Q: What chemical problem does this site pose?

A: The target, a DUF1289 domain-containing protein from Azospirillaceae, presents helices rich in arginine, lysine and glutamate, interrupted by small hydrophobic side chains and flanked by a loop. A binder must cover the greasy patches while accommodating the charges around them. All structures and binding effects described here are computed, not measured.

Q: The target sequence is: MKASADTSSPCVKRCGFEGGLCRGCLRTRAEVKGWKQLPDERKAEINARVRTEIAAVAGVREMRKLDKRIRKLEAKLEALRDKRAAIAGTSADARIRLVAG

The starting design, a 124-residue nanobody, is: QVQLVESGGGLVQAGDSLTLSCAASGRTIIIPFVGWFRQHPGKEREFVASILWSDGTTYYADSVKGRFTISRDDVKNMVYLQMNSLKPEDTAVYYCAAKGFYDDDDDDDYKNYWGQGTQVTVSS

Co-folded model of the target and the binder:
């Protein structure tokens, strides 16, 4: 199967490098500097890698957001259950006193 | 503080094999992919290989295809670079790199993490 012909620049305007890797597009500094001179086959190979890696990062980010939201809702549910139980215990105590009294 | 730590470098002869390892130390992070990069004397770092953690998809630079294999061990949380049929032109400092998130961090910020590097020297 022929490789994708995606030769477009993957730049996302988040320029900057951490240890030689672009923070936004995940290309190395050399790949960015030499981009225009690369053969189309090489551009397509780099794009296949970086677009997949960018999508993987985005997927993890979304999973973290969902997990955080779930944890918040679980804590709220637990707090509500505790509150309900405390009221039920108070009502049981009141019934005991009434019967005793 | 998170650090990636490479190990397994050394001096070998042309035609030999060598295995590099990458481990995360410190605080737990969520890593969507891990990559190996190398820096030849006087040159910028270049891509060697990478692996996606989720499904194990791998990518290789043309110069190492068929000779190098990246793999992972989910139990040990380790990434390996098996280097076969080494050539003098493979001589470089090899770096493990990842983009990741802190496990317990509710910040959306993600960062590129790099190891300190391990020297591989291939004599003719």
């Amino acid at each position: 199967m022929k490789a994708s012909a995606d030769t477009s620049s993957p730049c996302v305007k988040r320029c900057g490098f951490e240890g030689g890797l672009c923070r936004g597009c995940l290309r190395t500094r050399a790949e960015v500097k030499g981009w225009k001179q690369l053969p189309d086959e090489r551009k397509a190979e780099i794009n296949a890698r970086v677009r997949t890696e960018i999508a993987a990062v985005a997927g993890v980010r979304e999973m973290r957001k969902l997990d955080k939201r779930i944890r918040k809702l679980e804590a709220k549910l637990e707090a509500l259950r505790d509150k309900r139980a405390a009221i039920a215990g108070t009502s049981a105590d009141a019934r005991i006193r009434l019967v005793a009294g | 503080q998170v650090q990636l730590v490479e190990s397994g470098g050394g001096l070998v002869q042309a035609g030999d094999s060598l295995t590099l390892s990458c481990a995360a130390s410190g605080r737990t992070i969520i890593i969507p992919f891990v990559g190996w990069f190398r820096q030849h004397p006087g040159k910028e770092r270049e891509f060697v290989a990478s692996i996606l953690w989720s499904d194990g998809t791998t990518y290789y630079a043309d110069s190492v295809k068929g000779r190098f294999t990246i793999s992972r061990d989910d139990v040990k949380n380790m990434v390996y670079l098996q280097m076969n049929s080494l050539k003098p032109e493979d001589t470089a400092v090899y770096y493990c790199a990842a983009k990741g998130f802190y496990d317990d961090d509710d910040d959306d910020d993600y960062k590129n993490y790099w190891g300190q590097g391990t020297q591989v020297t291939v004599s003719s």

How do they meet?

A: Numbering each chain sequentially, with no antibody scheme, the nanobody's CDR1 lies on the target's Ala56, Val57 and Val60, and CDR2 near its Glu53. The acidic CDR3 runs along the target's Arg64 and Lys68, then reaches its loop around Leu21. Framework residues also make contact.

Q: The first step changes the nanobody's phenylalanine 101 to tyrosine. This CDR3 ring rests on the target's Val60, Arg61 and Arg64. What happens?

A: The substitution is predicted to be neutral. Tyrosine hydrogen-bonds to the Val60 backbone but leaves Arg61, and the nanobody's Asp107 loses its backbone bond to Arg64. Gain and loss may cancel. The start remains the working design.

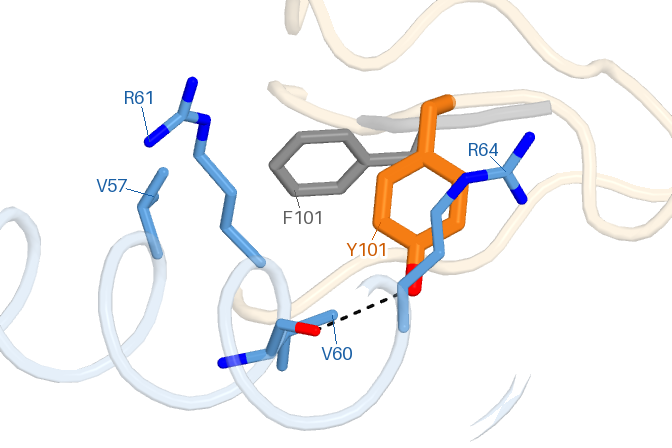
Phenylalanine 101 to tyrosine beside the target's Val60, Arg61 and Arg64, with the old side chain gray, the new one orange and target residues blue. Only one of the repeated predictions is pictured each time, with dashes for its possible hydrogen bonds; the discussion ignores those that don't recur across predictions.

Q: What about phenylalanine 101 to leucine with aspartate 105 to phenylalanine? The backbone of Asp105, also in CDR3, hydrogen-bonds to the target's Arg64.

A: The pair comes out level and is not kept. Leu101 touches only Arg64, Phe105 lies against the target's Arg64 and Lys68, and Asp107's bond again disappears. The new ring may compensate for packing lost at 101.

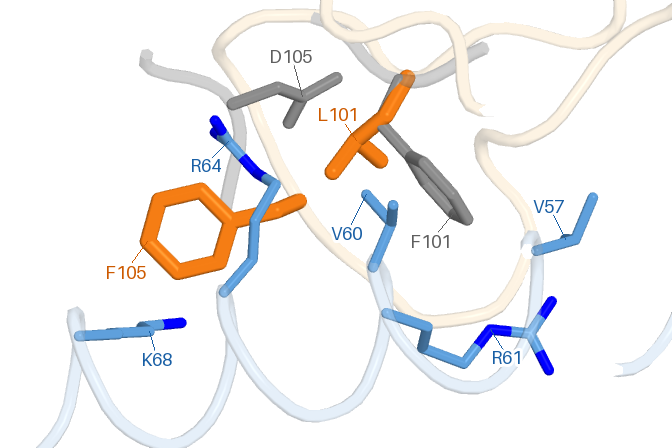
Phenylalanine 101 to leucine and aspartate 105 to phenylalanine, near the target's Val60, Arg64 and Lys68.

Q: And aspartate 105 to alanine with aspartate 106 to valine? Their backbones bond to the target's Arg64 and Lys68, respectively.

A: This is predicted to be harmless, without improving the working design. Ala105 only grazes those residues, and Val106 has no stable contact. Despite the positive surface nearby, these acids seem to contribute little.

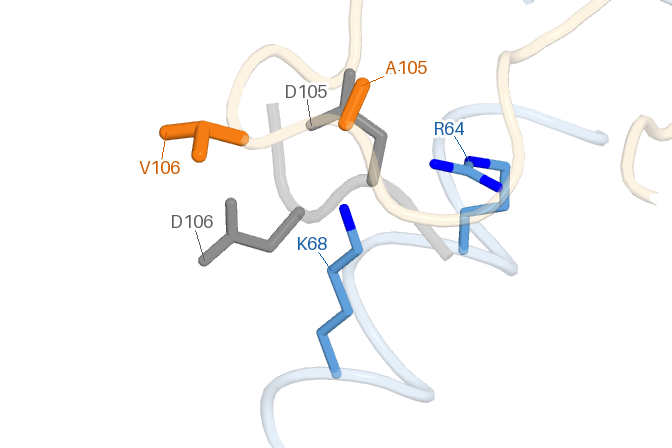
Aspartate 105 to alanine and aspartate 106 to valine, with the target's Arg64 and Lys68.

Q: Next is lysine 111 to serine, at a CDR3 position that just brushes the target's Glu18.

A: The prediction is essentially unchanged, and lysine stays. Serine makes no lasting contact, suggesting that the glancing encounter between opposite charges is worth little.

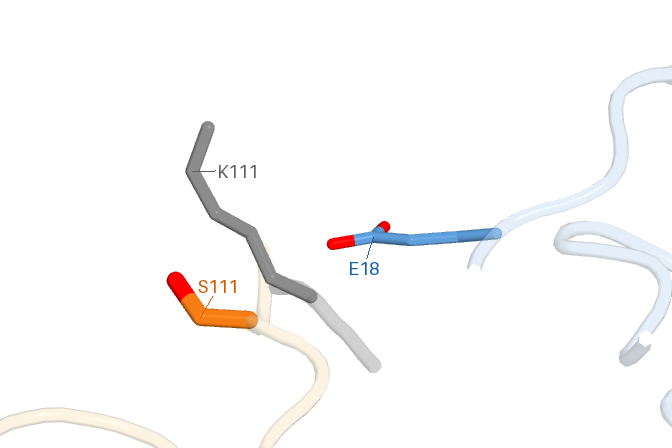
Lysine 111 to serine, near the target's Glu18.

Q: Its neighbor sits against the target's Val57. How does tyrosine 110 to proline fare?

A: It comes out ahead in the prediction and enters the working design. Proline touches the same valine, so the contacts do not explain the gain. Its ring restricts the backbone and may help hold CDR3 in a suitable shape.

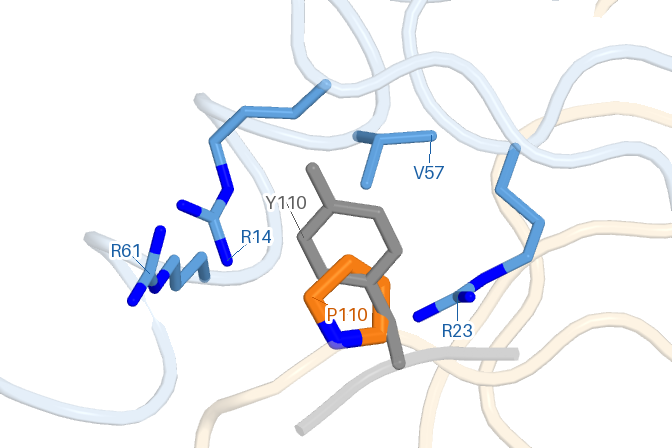
Tyrosine 110 to proline, with the target's Arg23, Val57 and Arg61.

Q: Consider aspartate 105 to glutamate with aspartate 108 to asparagine. Asp105 has its backbone bond to the target's Arg64. Asp108 now bonds through its backbone to the target's Arg61, rests on its Lys65 and forms a salt bridge with its Lys68.

A: Together they are predicted to be neutral, so neither is retained. Glu105 preserves the backbone bond. Asn108 gives up the salt bridge but hydrogen-bonds with Arg61 and Arg64, while the nanobody's Asp106 lets go of Lys68. Neutral polar contacts can apparently substitute for a charge pair here.

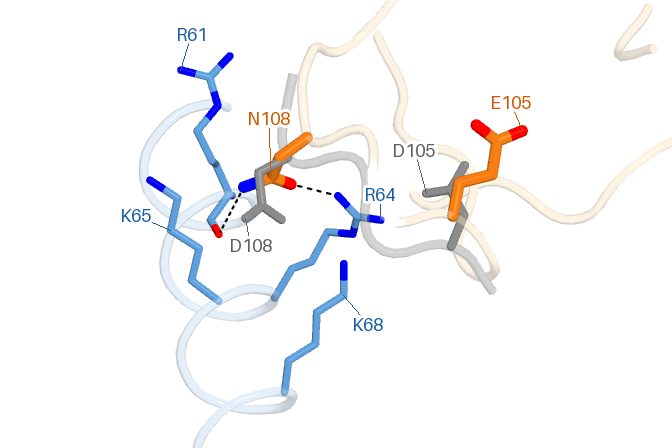
Aspartate 105 to glutamate and aspartate 108 to asparagine, beside the target's Arg61, Arg64, Lys65 and Lys68.

Q: In CDR1, what follows from proline 32 to glutamate? The proline nestles against the target's Ala56, Val57 and Val60.

A: The variant underperforms in silico and is dropped. No reliable bound arrangement emerges, so its contacts are unknown. A carboxylate on this hydrophobic patch would probably shed water without finding a polar partner.

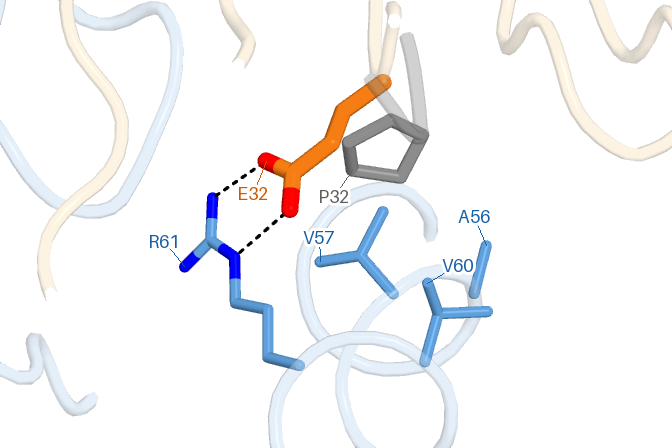
Proline 32 to glutamate, with the target's Ala56, Val57 and Val60.

Q: What of glycine 56 to proline, at a CDR2 position with no regular target contact?

A: It makes no appreciable difference to the prediction, and glycine remains. Proline also stays clear of the target, and the loop seems to tolerate the stiffer backbone.

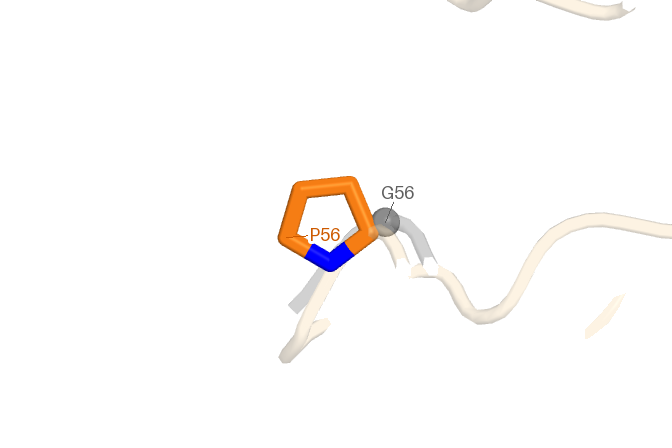
Glycine 56 to proline, with no target residue close enough to be drawn.

Q: Back on the target's Ala56, Val57 and Val60, what does proline 32 to valine do?

A: It is expected to enhance affinity and is carried forward. Valine covers the same patch, and its compact, branched shape may fit better. Elsewhere, the nanobody's Ile30 gains contact with the target's Arg64, and its Asn112 bonds to the target's Glu18 and Leu21. Its Phe33 slips off Val57 and its Leu52 off the target's Thr52, so a broader adjustment may contribute.

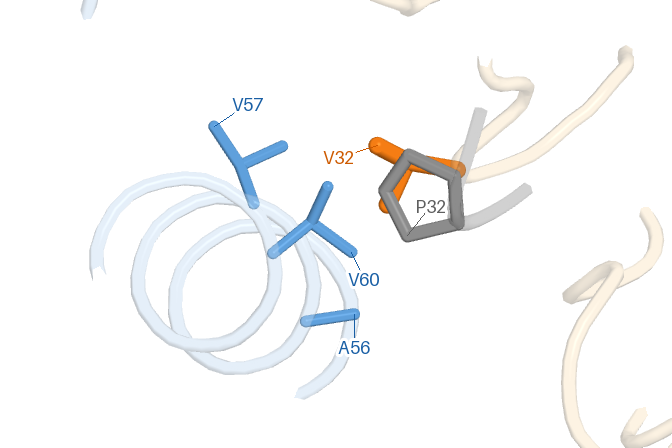
Proline 32 to valine, against the target's Ala56, Val57 and Val60.

Q: Now take phenylalanine 101 to tryptophan with proline 110 to glutamine. Phe101 lies on the target's Val60, Arg61 and Arg64, and Pro110 on its Val57.

A: This pair is predicted to be harmful and is set aside. Tryptophan extends to Val57, and glutamine keeps that contact while hydrogen-bonding to Arg61. However, the nanobody's Lys99 leaves the target's Leu26, Asp108 loses a salt bridge to Arg64, and Asn112 loses its bond to Glu18. Added bulk or lost stiffness could be unsettling CDR3.

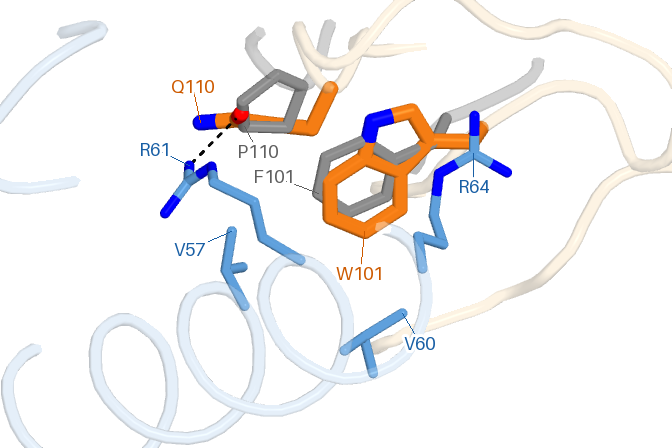
Phenylalanine 101 to tryptophan and proline 110 to glutamine, with the target's Val57, Val60, Arg61 and Arg64.

Q: How about phenylalanine 33 to alanine with phenylalanine 101 to isoleucine? Phe33, in CDR1, touches the target's Leu26 and Glu53, while Phe101 has the same partners as before.

A: The design falls far behind in the prediction and is discarded. It has no dependable modelled placement. Since leucine at 101 is tolerated in another pairing, the space left at 33 is the likelier cause, though the substitutions are not separated.

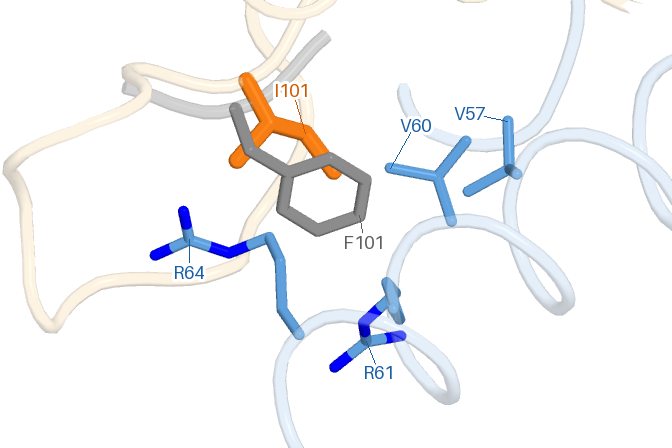
Phenylalanine 101 to isoleucine, with the target's Val57, Val60, Arg61 and Arg64.

Q: Another CDR3 step pairs tyrosine 102 to aspartate with asparagine 112 to isoleucine. Tyr102's backbone bonds to the target's Arg64, and Asn112 both touches and hydrogen-bonds with its Glu18 and Leu21.

A: The combination is predicted to be beneficial, and both join the working design. Asp102 makes only marginal contact with Arg64. Ile112 loses the bond to Leu21 but keeps the packing and the backbone bond to Glu18. A hydrocarbon may suit the leucine better, or the extra acid may suit the basic helix.

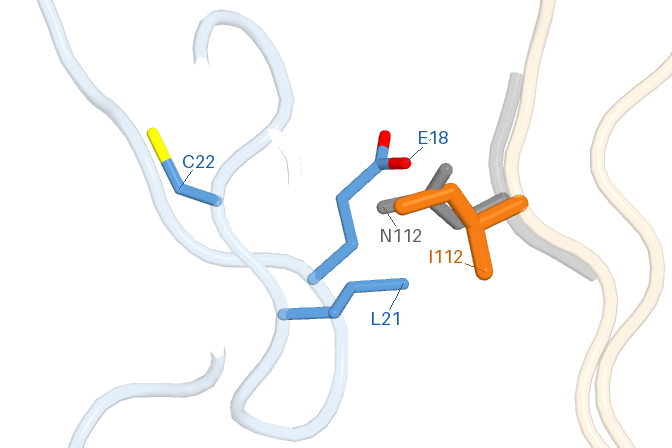
Asparagine 112 to isoleucine, beside the target's Glu18, Leu21 and Cys22.

Q: And valine 32 to leucine, where valine covers the target's Ala56, Val57 and Val60?

A: This is expected to reduce affinity sharply, so valine stays. Leucine retains the valines but misses Ala56. The nanobody's Ile30 and Asp108 lose contacts with the target's Arg64, although its Asp109 gains a salt bridge to Arg61. Leucine is probably too long for a spot that accepts proline and valine.

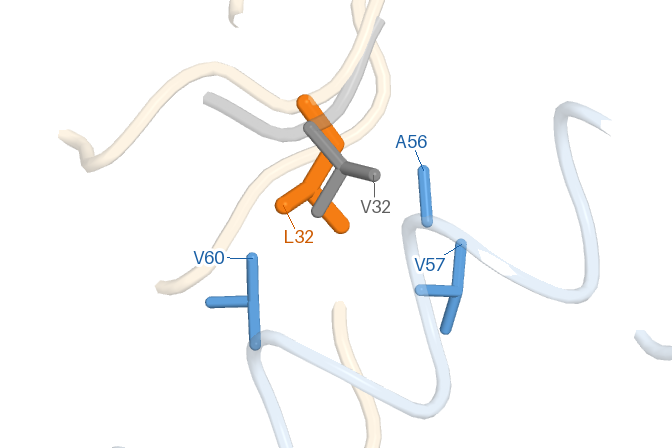
Valine 32 to leucine, with the target's Ala56, Val57 and Val60.

Q: What about proline 110 to tyrosine with isoleucine 112 to serine? Pro110 meets the target's Val57, while Ile112 rests on its Glu18 and Leu21 and bonds to Glu18.

A: These come out behind in the prediction and are not adopted. Tyrosine reaches the target's Leu26 as well as Val57 and bonds to its Arg23 backbone, but serine retains only packing on Glu18. The nanobody's Lys99 leaves Leu26 and Val57, and its Leu52 leaves Glu53. Undoing the helpful proline probably matters, and uncovering Leu21 may add to the cost.

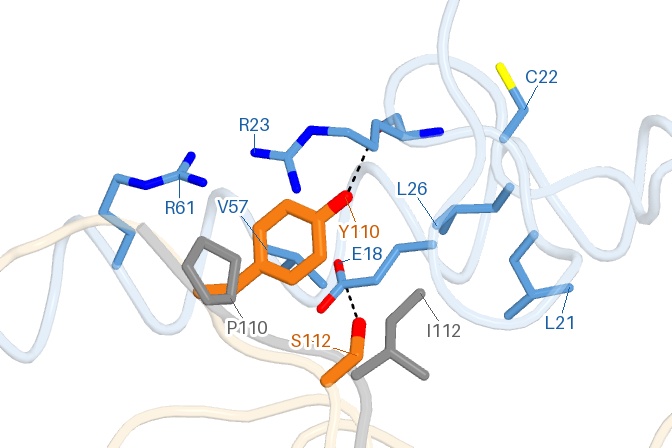
Proline 110 to tyrosine and isoleucine 112 to serine, with the target's Glu18, Leu21, Arg23, Leu26 and Val57.

Q: Next come leucine 52 to proline and phenylalanine 101 to glutamate. Leu52, in CDR2, leans on the target's Glu53, and Phe101 now spans its Val57, Val60, Arg61 and Arg64.

A: The pair underperforms badly in silico and is rejected, with no credible complex to inspect. Proline could distort CDR2, and glutamate would put charge against the valines despite the nearby arginines. Either could be responsible.

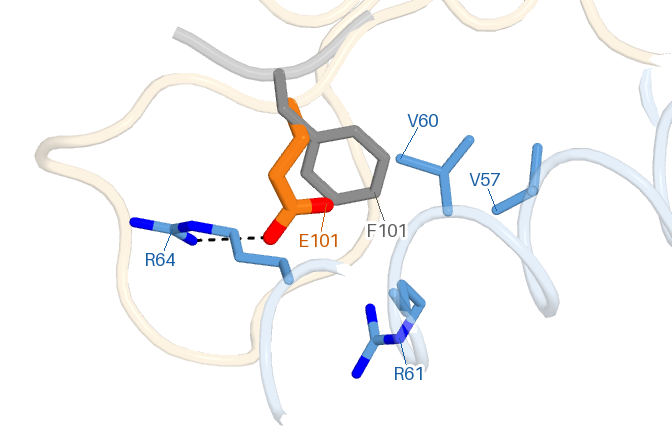
Phenylalanine 101 to glutamate, with the target's Val57, Val60, Arg61 and Arg64.

Q: What happens with phenylalanine 33 to histidine and isoleucine 112 to methionine? Phe33 contacts the target's Leu26 and Glu53, and Ile112 its Glu18 and Leu21.

A: The result is predicted to be strongly deleterious, leaving the working design unchanged. Histidine hydrogen-bonds to Glu53 but abandons Leu26, while methionine shifts to Leu26 from Glu18 and Leu21. The nanobody's Ser50 loses its bond to Glu53, and its Glu44 a salt bridge to the target's Lys33. The new hydrogen bond seems a poor exchange for the earlier packing, though the blame cannot be divided.

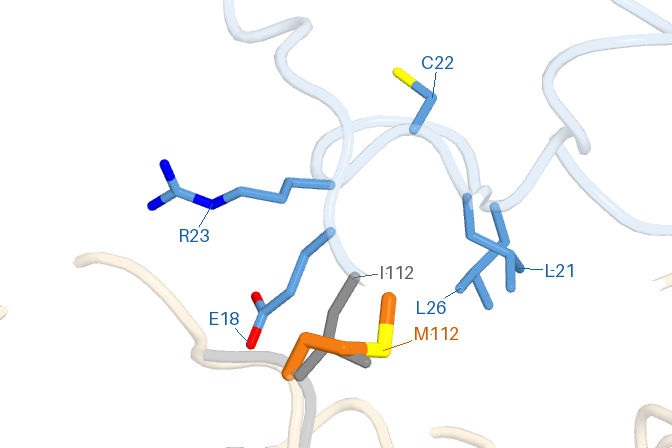
Isoleucine 112 to methionine, with the target's Glu18, Leu21, Arg23 and Leu26.

Q: And valine 34 to methionine with lysine 99 to valine? Val34, in CDR1, has no consistent target contact, while Lys99, in CDR3, lies along the target's Leu26 and Val57.

A: This step outperforms the working design in silico, and both are kept. Met34 still makes no steady contact, and Val99 only skims the target's Leu21 and Val57. The nanobody's Arg45 gains packing on the target's Gly19, and its Ile112 reaches Arg23 while losing the bond to Glu18. Removing a positive charge from hydrophobic surroundings may help, as may altered internal packing, but the contacts do not settle it.

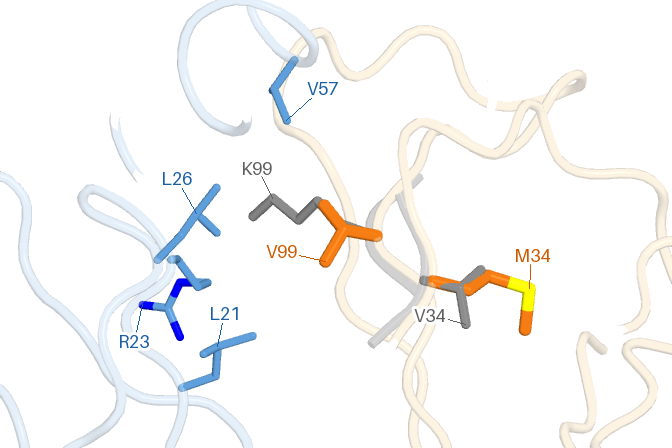
Lysine 99 to valine and valine 34 to methionine, with the target's Leu21, Arg23, Leu26 and Val57.

Q: Which design is best overall?

A: That last one, which carries Val32, Met34, Val99, Asp102, Pro110 and Ile112. It comes out far ahead of the start in the prediction, with moderate confidence in its interface.

Its sequence is: QVQLVESGGGLVQAGDSLTLSCAASGRTIIIVFMGWFRQHPGKEREFVASILWSDGTTYYADSVKGRFTISRDDVKNMVYLQMNSLKPEDTAVYYCAAVGFDDDDDDDDPKIYWGQGTQVTVSS

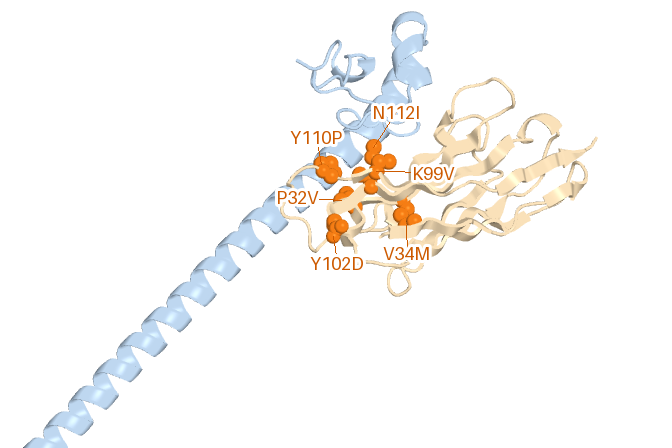
The final complex, with the target pale blue, the binder pale orange and side chains that differ from the start as orange spheres.

Q: What does this target want from a binder?

A: The predictions most clearly favor valine at nanobody position 32, on the target's Ala56, Val57 and Val60, and proline at 110, beside Val57. Paired substitutions suggest keeping Phe33 on the target's Leu26, Leu52 on its Glu53 and Ile112 on its Leu21, with a hydrophobic side chain such as phenylalanine at 101. Val99 with Met34, and Asp102 with Ile112, are supported only as pairs.

The nanobody's Phe37, Phe47, Tyr59 and Trp114 provide further packing, and its Glu44, Asp62 and Lys65 form salt bridges, though none is varied here. The acids at 105, 106 and 108 appear replaceable.

The predictions argue against a longer or charged side chain at 32 and, less directly, against shrinking or polarizing 33 or giving up Pro110. They favor a close hydrophobic fit over extra hydrogen bonds gained at its expense.